# Fitting a helical minibinder to an mRNA interferase

How does a small protein hold on to a surface where greasy side chains sit among charged ones? Burying leucine, methionine and phenylalanine can pay well, but nearby arginines and glutamates need either water or a suitable partner. That is the problem at this site on the mRNA interferase of Caulobacter sp. BK020.

The target sequence: MVTGGDVARGEVWLANFDPTIGREIQKTRPCVIVSPNELNTTVRTLLVVPMTTKGWVTSFRVPVVFNGKDGLLVPDQMRSIDRRRLRKKLGALAADELETLLGVVRTIFET

The starting design, a 78-residue minibinder: SKLVELYAETAEKARKMLKERGFSAREISIFLKYMYYQYLIFLRRSTKDPKEREKRLRELLEDFEDDLKRYIEKKASQ

In silico complex, binder last:
């Protein structure tokens, strides 16, 4: 559980996306923090974009290479999660990858 | 629709409260965009059951009110 620590926009974290009701297997996936830093130190919930190794590449999804492996950012599945669902920081996107991702998010959600 | 009205009322209340407490237009926009993105995520993922949709929306709006208090409290502590 991440407590008291700050998260930053563009960081890649391993997070638990399953409900907390105590059911069987929890799905844990990498995700990119996309909420603005002005809120990341204050609000309980974060906006994150999941990363997957599988899925269809579309015009609104962003291929990346992260930690030497091919991945796919899925902004159309952007989620809000409680910061306590973050498990482990895996790194951060390069600045150009982050800017590309944020551009797609704006296109999908703000028009 | 009922969902849009509930969201809009909450968003306008938040805007007013932030303005009254001296937040800049940029600071207000940051929080309102955060609310809006979460609302759009809700719309994409919500169930088709009208009663359950409204219940889930009201829970989301309560979360916004809690986050709003935290946002205001942080500014006051600076």
């Amino acid at each position: 559980m991440v407590t008291g620590g700050d998260v930053a926009r563009g960081e890649v974290w391993l997070a638990n996306f399953d409900p907390t009701i105590g059911r069987e297997i929890q799905k844990t996936r990498p995700c990119v923090i996309v909420s603005p830093n002005e809120l990341n130190t204050t609000v309980r919930t974060l906006l994150v974009v999941p990363m997957t190794t599988k899925g269809w590449v579309t015009s609104f999804r962003v291929p990346v290479v992260f930690n030497g492996k091919d991945g796919l950012l899925v902004p159309d599945q952007m989620r809000s999660i409680d910061r306590r669902r973050l498990r482990k920081k895996l790194g951060a996107l390069a600045a150009d990858e982050l800017e590309t991702l944020l551009g797609v998010v704006r296109t999908i959600f703000e028009t | 629709s009922k969902l849009v009205e509930l969201y809009a009322e909450t968003a306008e209340k938040a805007r007013k409260m932030l303005k009254e407490r001296g937040f800049s237009a940029r600071e207000i926009s940051i929080f309102l965009k955060y609310m809006y993105y979460q609302y759009l995520i809700f719309l994409r993922r919500s169930t088709k059951d009208p009663k359950e949709r409204e219940k889930r929306l009201r829970e989301l709006l309560e979360d916004f009110e809690d986050d709003l208090k935290r946002y205001i409290e942080k500014k006051a502590s600076q």

The binder meets the target mainly through its second and third helices. Nothing here is measured: all structures and all effects on binding come from a model. Each trial makes substitutions in the current lead, initially the starting design, and is compared with it.

1. What does Phe31Tyr + Ile41Lys do? In the binder's second helix, Phe31 grazes the target's Leu39 and Val43, while Ile41 rests against its Met78, Arg79 and Phe109. Predicted affinity falls sharply, and the model finds no convincing complex. Putting a positive charge between hydrophobic groups and an arginine is a plausible cause, although the two substitutions cannot be separated.

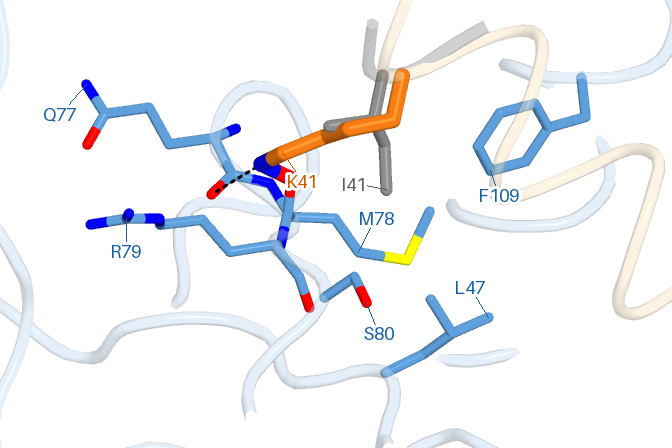
Ile41Lys near the target's Met78, Arg79 and Phe109, with the old side chain gray, the new one orange and target residues blue. In every panel, a dashed line is a polar contact in that particular model; the text counts only contacts that most of the models share.

2. How does Ile30Val + Gln38Met fare? Also in the second helix, Ile30 touches the target's Pro36, Glu38 and Leu39, and Gln38 lies against its Leu47 and hydrogen-bonds to its Ser80. The pair scores about level with the current lead, which stays. Val30 keeps only Leu39, and Met38 touches Thr45 and Ser80 without the hydrogen bond, suggesting some latitude at both positions.

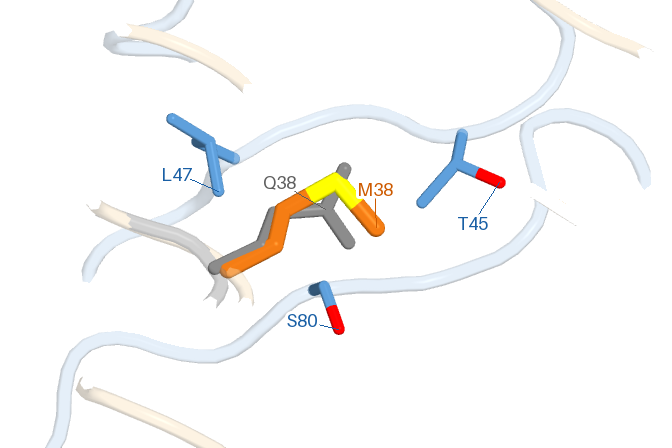
Gln38Met beside the target's Thr45, Leu47 and Ser80.

3. What about Gln38His alone? This puts a ring in place of the amide that meets the target's Leu47 and Ser80. Predicted affinity hardly moves. Histidine preserves both interactions and reaches the target's Thr45, while the binder's Tyr34 loses touch with Leu47, perhaps an even trade.

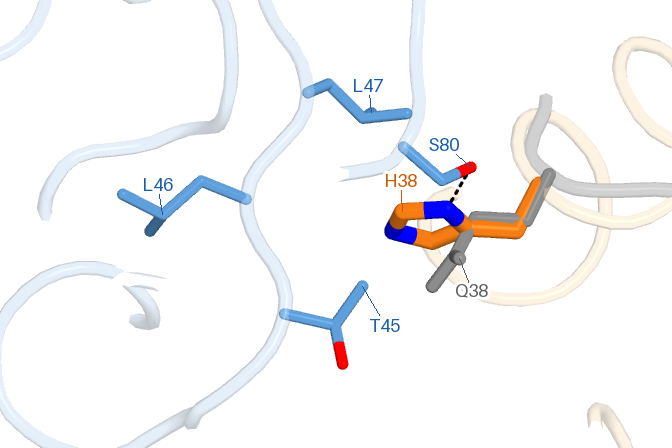
Gln38His with the target's Thr45, Leu47 and Ser80.

4. What follows from Arg44Lys + Tyr71Glu? The binder's Arg44, in the second helix, only brushes the target's Asp76, Ile108 and Phe109; Tyr71, in the third, leans on the target's Leu39. The variant scores far below the current lead, with no reliable placement. Arginine to lysine keeps the charge, so suspicion falls on swapping a ring for an acid against leucine.

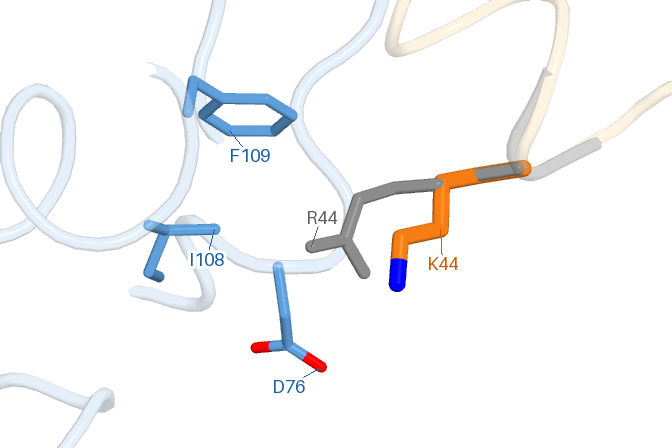
Arg44Lys, overlaid on the earlier design's pose, near the target's Asp76, Ile108 and Phe109.

5. What is the effect of Tyr34Glu? This second-helix tyrosine covers the target's Leu39, Val43, Thr45 and Leu47 and hydrogen-bonds to the Thr45 backbone. The substitution is predicted to impair binding severely, and no trustworthy complex emerges. A carboxylate probably cannot cover this largely nonpolar patch, and would be costly to bury there.

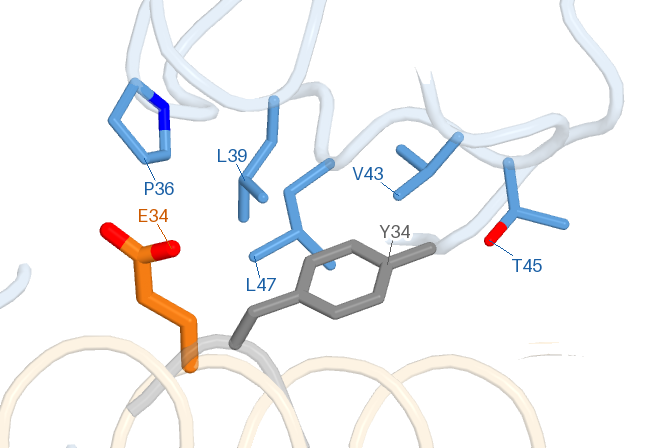
Tyr34Glu, overlaid on the earlier design's pose, with the target's Leu39, Val43, Thr45 and Leu47.

6. And Tyr71Asp by itself? The tyrosine's partner is again the target's Leu39. Predicted affinity falls steeply, leaving the binder without a settled position. An acid here is enough to do the damage, likely because it uncovers the leucine and brings negative charge near the target's Glu38.

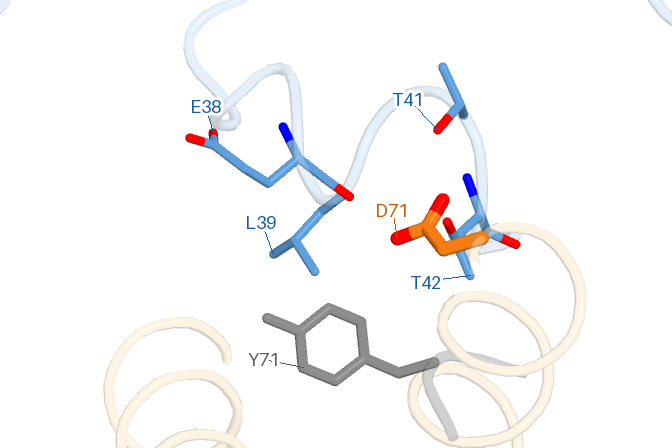
Tyr71Asp, overlaid on the earlier design's pose, near the target's Glu38, Leu39 and Thr42.

7. Where does Lys33Gln + Gln38Val land? The second helix's Lys33 has no consistent partner, and Gln38 meets the target's Leu47 and Ser80. Predicted binding is essentially unchanged, so the starting design remains the current lead. Gln33 hydrogen-bonds to the target's Glu110, but Val38 only touches Ser80, and the binder's Tyr34 and Arg70 shed some contacts. The gains and losses may cancel.

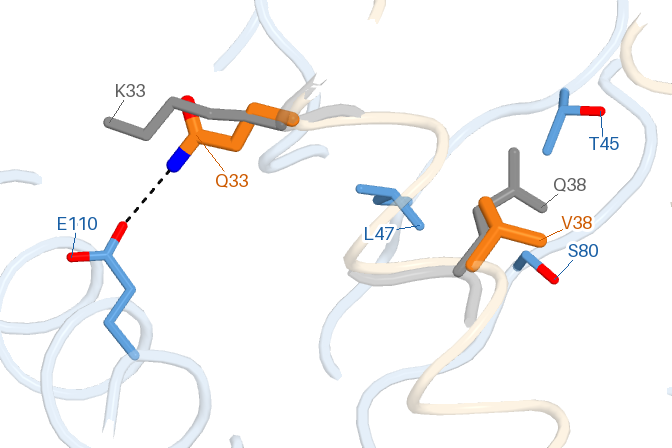
Lys33Gln + Gln38Val with the target's Thr45, Leu47, Ser80 and Glu110.

8. What does Tyr71Trp do? It enlarges the ring resting on the target's Leu39. Predicted affinity rises, and this becomes the current lead. Trp71 spans the target's Leu39 and Thr42 and hydrogen-bonds to its Glu38 backbone. The indole's broad face and NH donor seem to outweigh losses elsewhere, including the bond from the binder's Gln38 to Ser80.

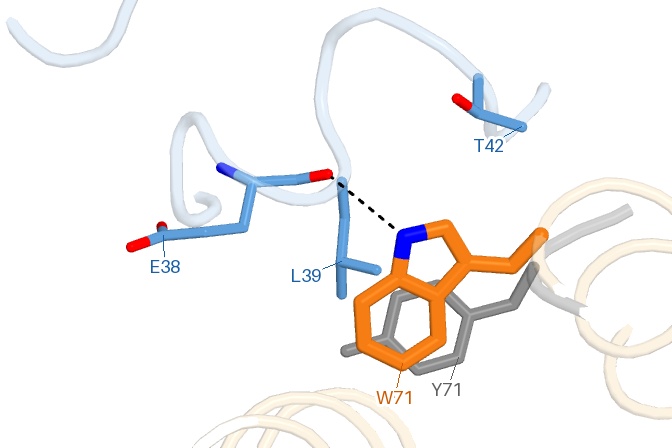
Tyr71Trp beside the target's Glu38, Leu39 and Thr42.

9. How does Leu40Ala + Leu57Ile compare? Leu40, in the second helix, presses against the target's Phe109, while Leu57, in the third, makes no lasting contact with the target. The pair scores above the current lead, and both substitutions carry forward. Ala40 only skims Phe109, and Ile57 stays off the interface. However, the binder's Tyr36 now hydrogen-bonds to the Phe109 backbone, and its Gln38 regains the bond to Ser80. Less bulk may let the helix settle, though neither substitution is tested alone.

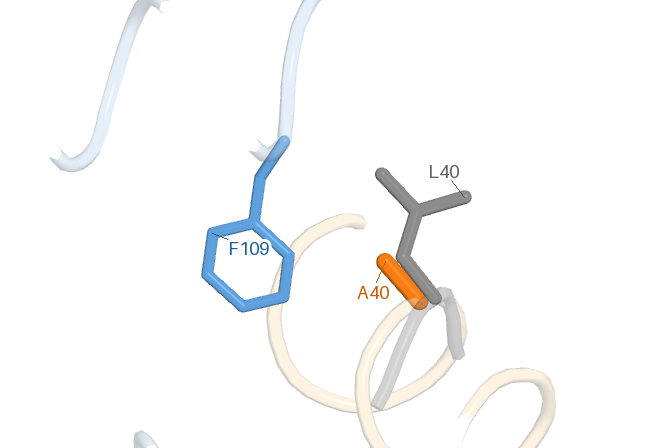
Leu40Ala next to the target's Phe109.

10. What happens with Gln38Ser? In the current lead, the glutamine hydrogen-bonds to the target's Thr45 and Ser80 and touches its Leu47. The change is predicted to impair binding. Serine makes only a glancing contact with Leu47. Since methionine, histidine and valine were tolerated in the starting design, lost bulk may matter as much as lost hydrogen bonds.

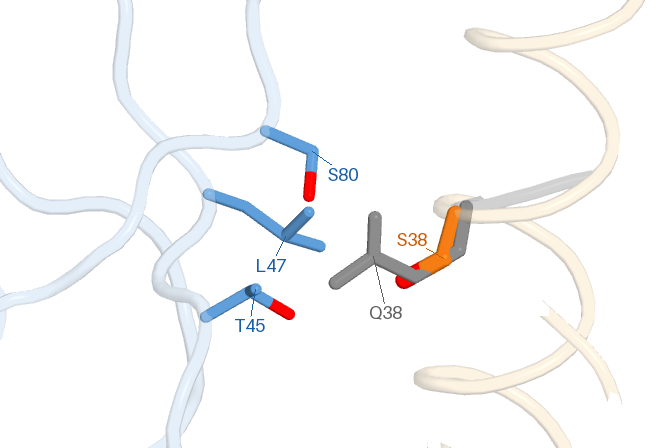
Gln38Ser with the target's Thr45, Leu47 and Ser80.

11. What does Ile41Phe bring? The isoleucine now sits against the target's Met78 and Arg79. The variant scores far below the current lead, and the model cannot place it with confidence. Phenylalanine is also hydrophobic, so the likely trouble is a rigid ring that does not fit the space.

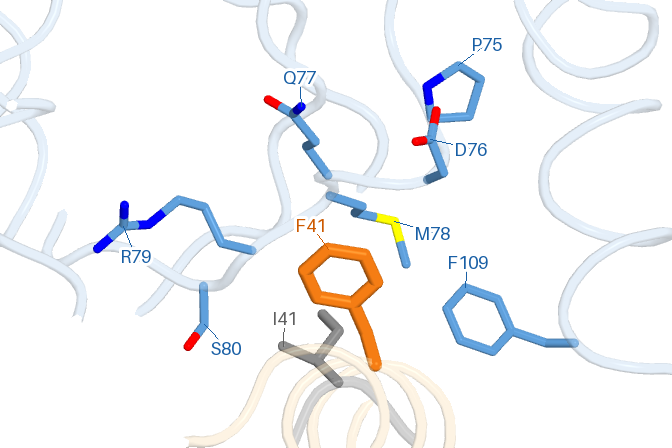
Ile41Phe near the target's Met78, Arg79 and Phe109.

12. What comes of Tyr37Trp + Arg45Gln? The second helix's Tyr37 nestles among the target's Leu47, Met78, Val105, Phe109 and Glu110, hydrogen-bonding to the last. Arg45, in the following loop, touches the target's Ile21 and similarly charged Arg79. Predicted affinity falls a long way. Trp37 loses Phe109 and Glu110, Gln45 scarcely reaches Arg79, and a salt bridge from the binder's Lys33 to Glu110 disappears. A poorly fitting tryptophan is plausible, but the pairing leaves this unproven.

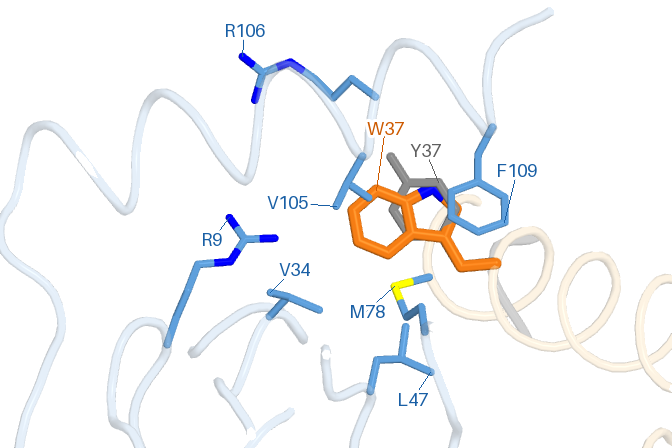
Tyr37Trp among the target's Leu47, Met78, Val105 and Phe109.

13. How about Tyr37Val alone? This shrinks the side chain that reaches from the target's Leu47 to its Glu110. It is predicted to impair binding greatly. Valine keeps Leu47, Met78 and Phe109 but misses Val105 and Glu110, and the binder's Lys33, Tyr36 and Gln38 lose polar links. Tyrosine's reach and hydroxyl both appear to suit this spot.

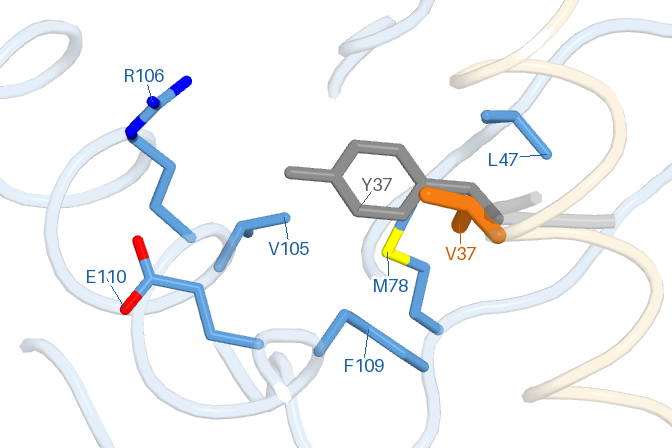
Tyr37Val with the target's Leu47, Met78, Val105, Phe109 and Glu110.

14. What does Arg45Glu change? It reverses the charge of the loop residue touching the target's Ile21 and Arg79. Predicted affinity rises, making this the current lead. Glu45 forms a salt bridge with Arg79, and the binder's Arg44 shifts toward the target's Gln77 and Met78 backbone. Turning repulsion into attraction is the simplest explanation.

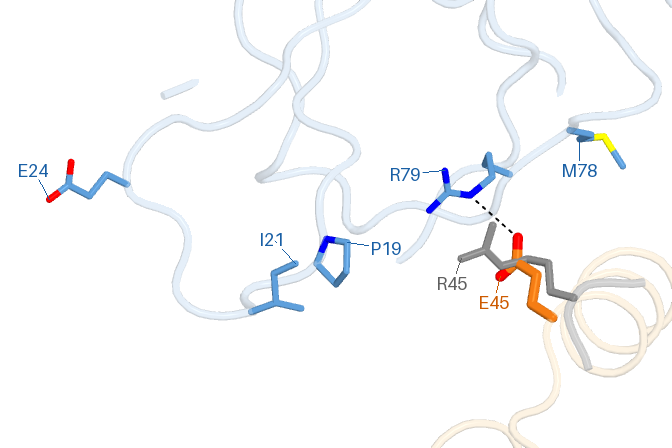
Arg45Glu near the target's Ile21 and Arg79.

15. How does Ile30Val + Tyr34Phe do? Ile30 touches the target's Pro36, Glu38 and Leu39; Tyr34 covers its Leu39, Val43 and Leu47 and hydrogen-bonds to its Thr45. The pair is predicted to improve binding, and both substitutions are kept. Val30 retains Pro36 and Leu39, while Phe34 contacts Ser35, Leu39, Val43, Thr45 and Leu47. The binder's Asp67 gains a hydrogen bond to Thr45 as its Gln38 loses contacts. The ring at 34 thus seems to matter more than the hydroxyl, though credit cannot be divided between the substitutions.

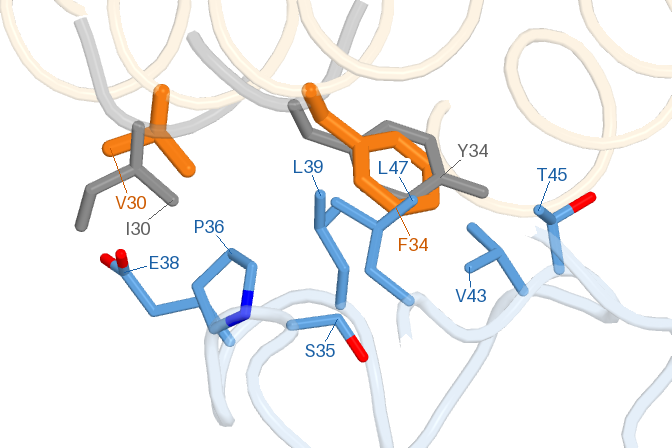
Ile30Val + Tyr34Phe with the target's Ser35, Pro36, Leu39, Val43, Thr45 and Leu47.

16. What about Val30Leu? The valine touches the target's Pro36 and Leu39. The variant scores much the same as the current lead and is not adopted. Leucine adds contact with the target's Glu38, but the binder's Glu27 also nears that acid, and its Phe34 loses Ser35. Position 30 appears to accept several aliphatic shapes.

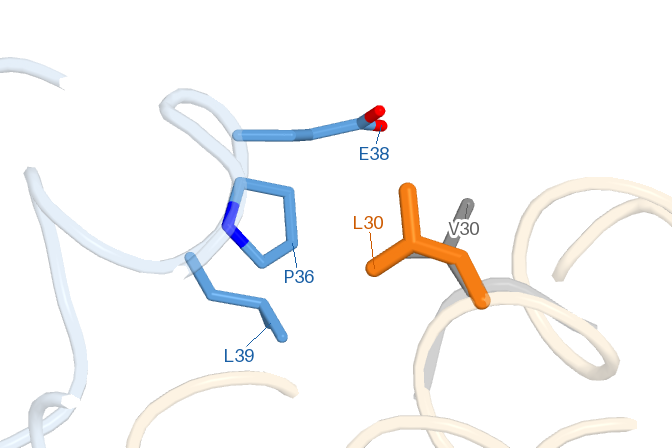
Val30Leu beside the target's Pro36, Glu38 and Leu39.

17. What does Gln38Leu + Arg44Leu produce? Gln38 now only brushes the target's Thr45, Leu47 and Ser80, and the binder's Arg44 lies against Phe109. Predicted affinity falls heavily, with no dependable binding arrangement. These modest contacts do not explain so large a loss, and neither leucine is tested separately.

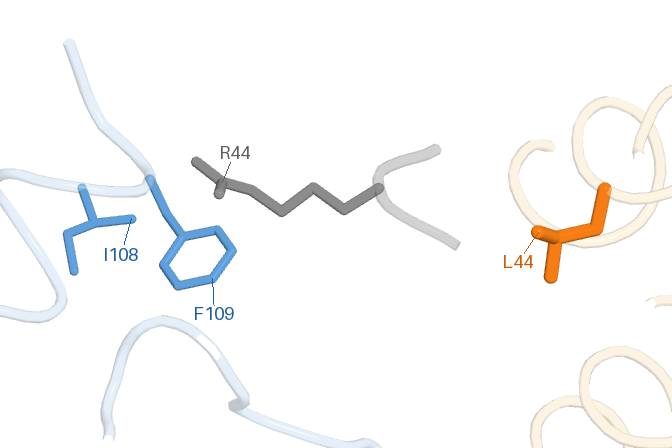
Arg44Leu, overlaid on the earlier design's pose, near the target's Ile108 and Phe109.

18. What is the result of Ile41Leu? An isomer replaces the side chain touching the target's Met78 and Arg79. It scores below the current lead. Leucine keeps both contacts and adds Phe109, so contacts alone do not account for the drop; isoleucine's branching may simply fit better.

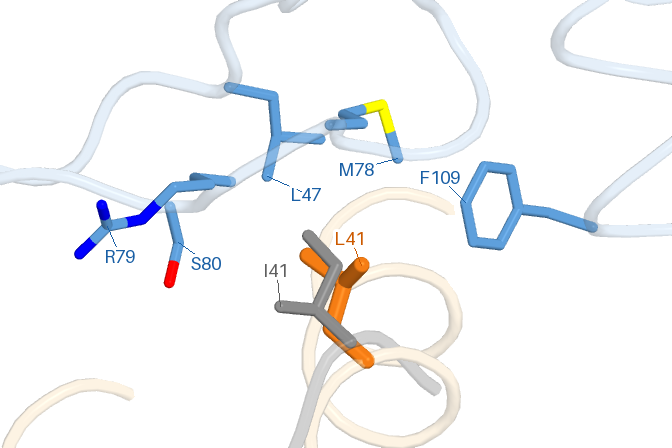
Ile41Leu with the target's Met78, Arg79 and Phe109.

The best design comes from trial 15 and carries Ile30Val + Tyr34Phe + Leu40Ala + Arg45Glu + Leu57Ile + Tyr71Trp. It scores far above the starting design, and its interface is modelled with confidence.

The final sequence: SKLVELYAETAEKARKMLKERGFSAREISVFLKFMYYQYAIFLRESTKDPKEREKRIRELLEDFEDDLKRWIEKKASQ

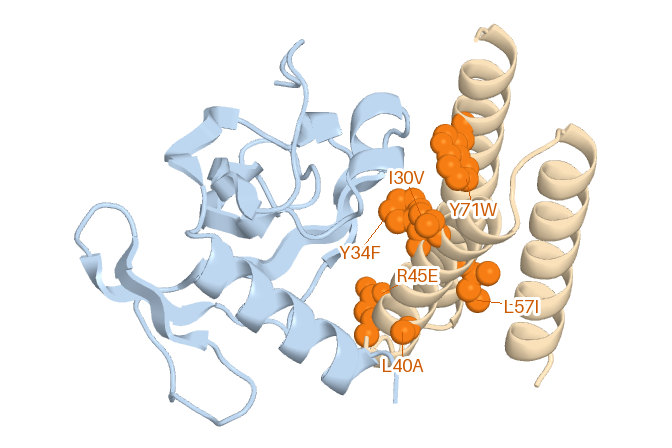
The whole final complex, with the target pale blue, the binder pale orange and side chains that differ from the start as orange spheres.

What does this target want? The predictions favor aromatic side chains at three binder positions: phenylalanine at 34 over the target's Leu39, Val43 and Leu47; tyrosine at 37 between its hydrophobic Met78 and Phe109 and its Glu110; and tryptophan at 71 against its Leu39 and Thr42. They also favor isoleucine at 41 and glutamate at 45, near the target's Arg79, although that salt bridge is not evident in the final model. Position 30 accepts valine, isoleucine or leucine, alanine suffices at 40, and 38 tolerates several side chains larger than serine. Around this core, the binder's Arg26 and Lys33 pair with the target's Glu38 and Glu110, and Asp67 hydrogen-bonds to its backbone.

The predictions argue against acids at 34 or 71, shrinking Tyr37, swapping Ile41 for phenylalanine or even leucine, and facing the target's Arg79 with another arginine. The binder's Arg44 is safest left alone, since both replacements appear only in pairs that score poorly.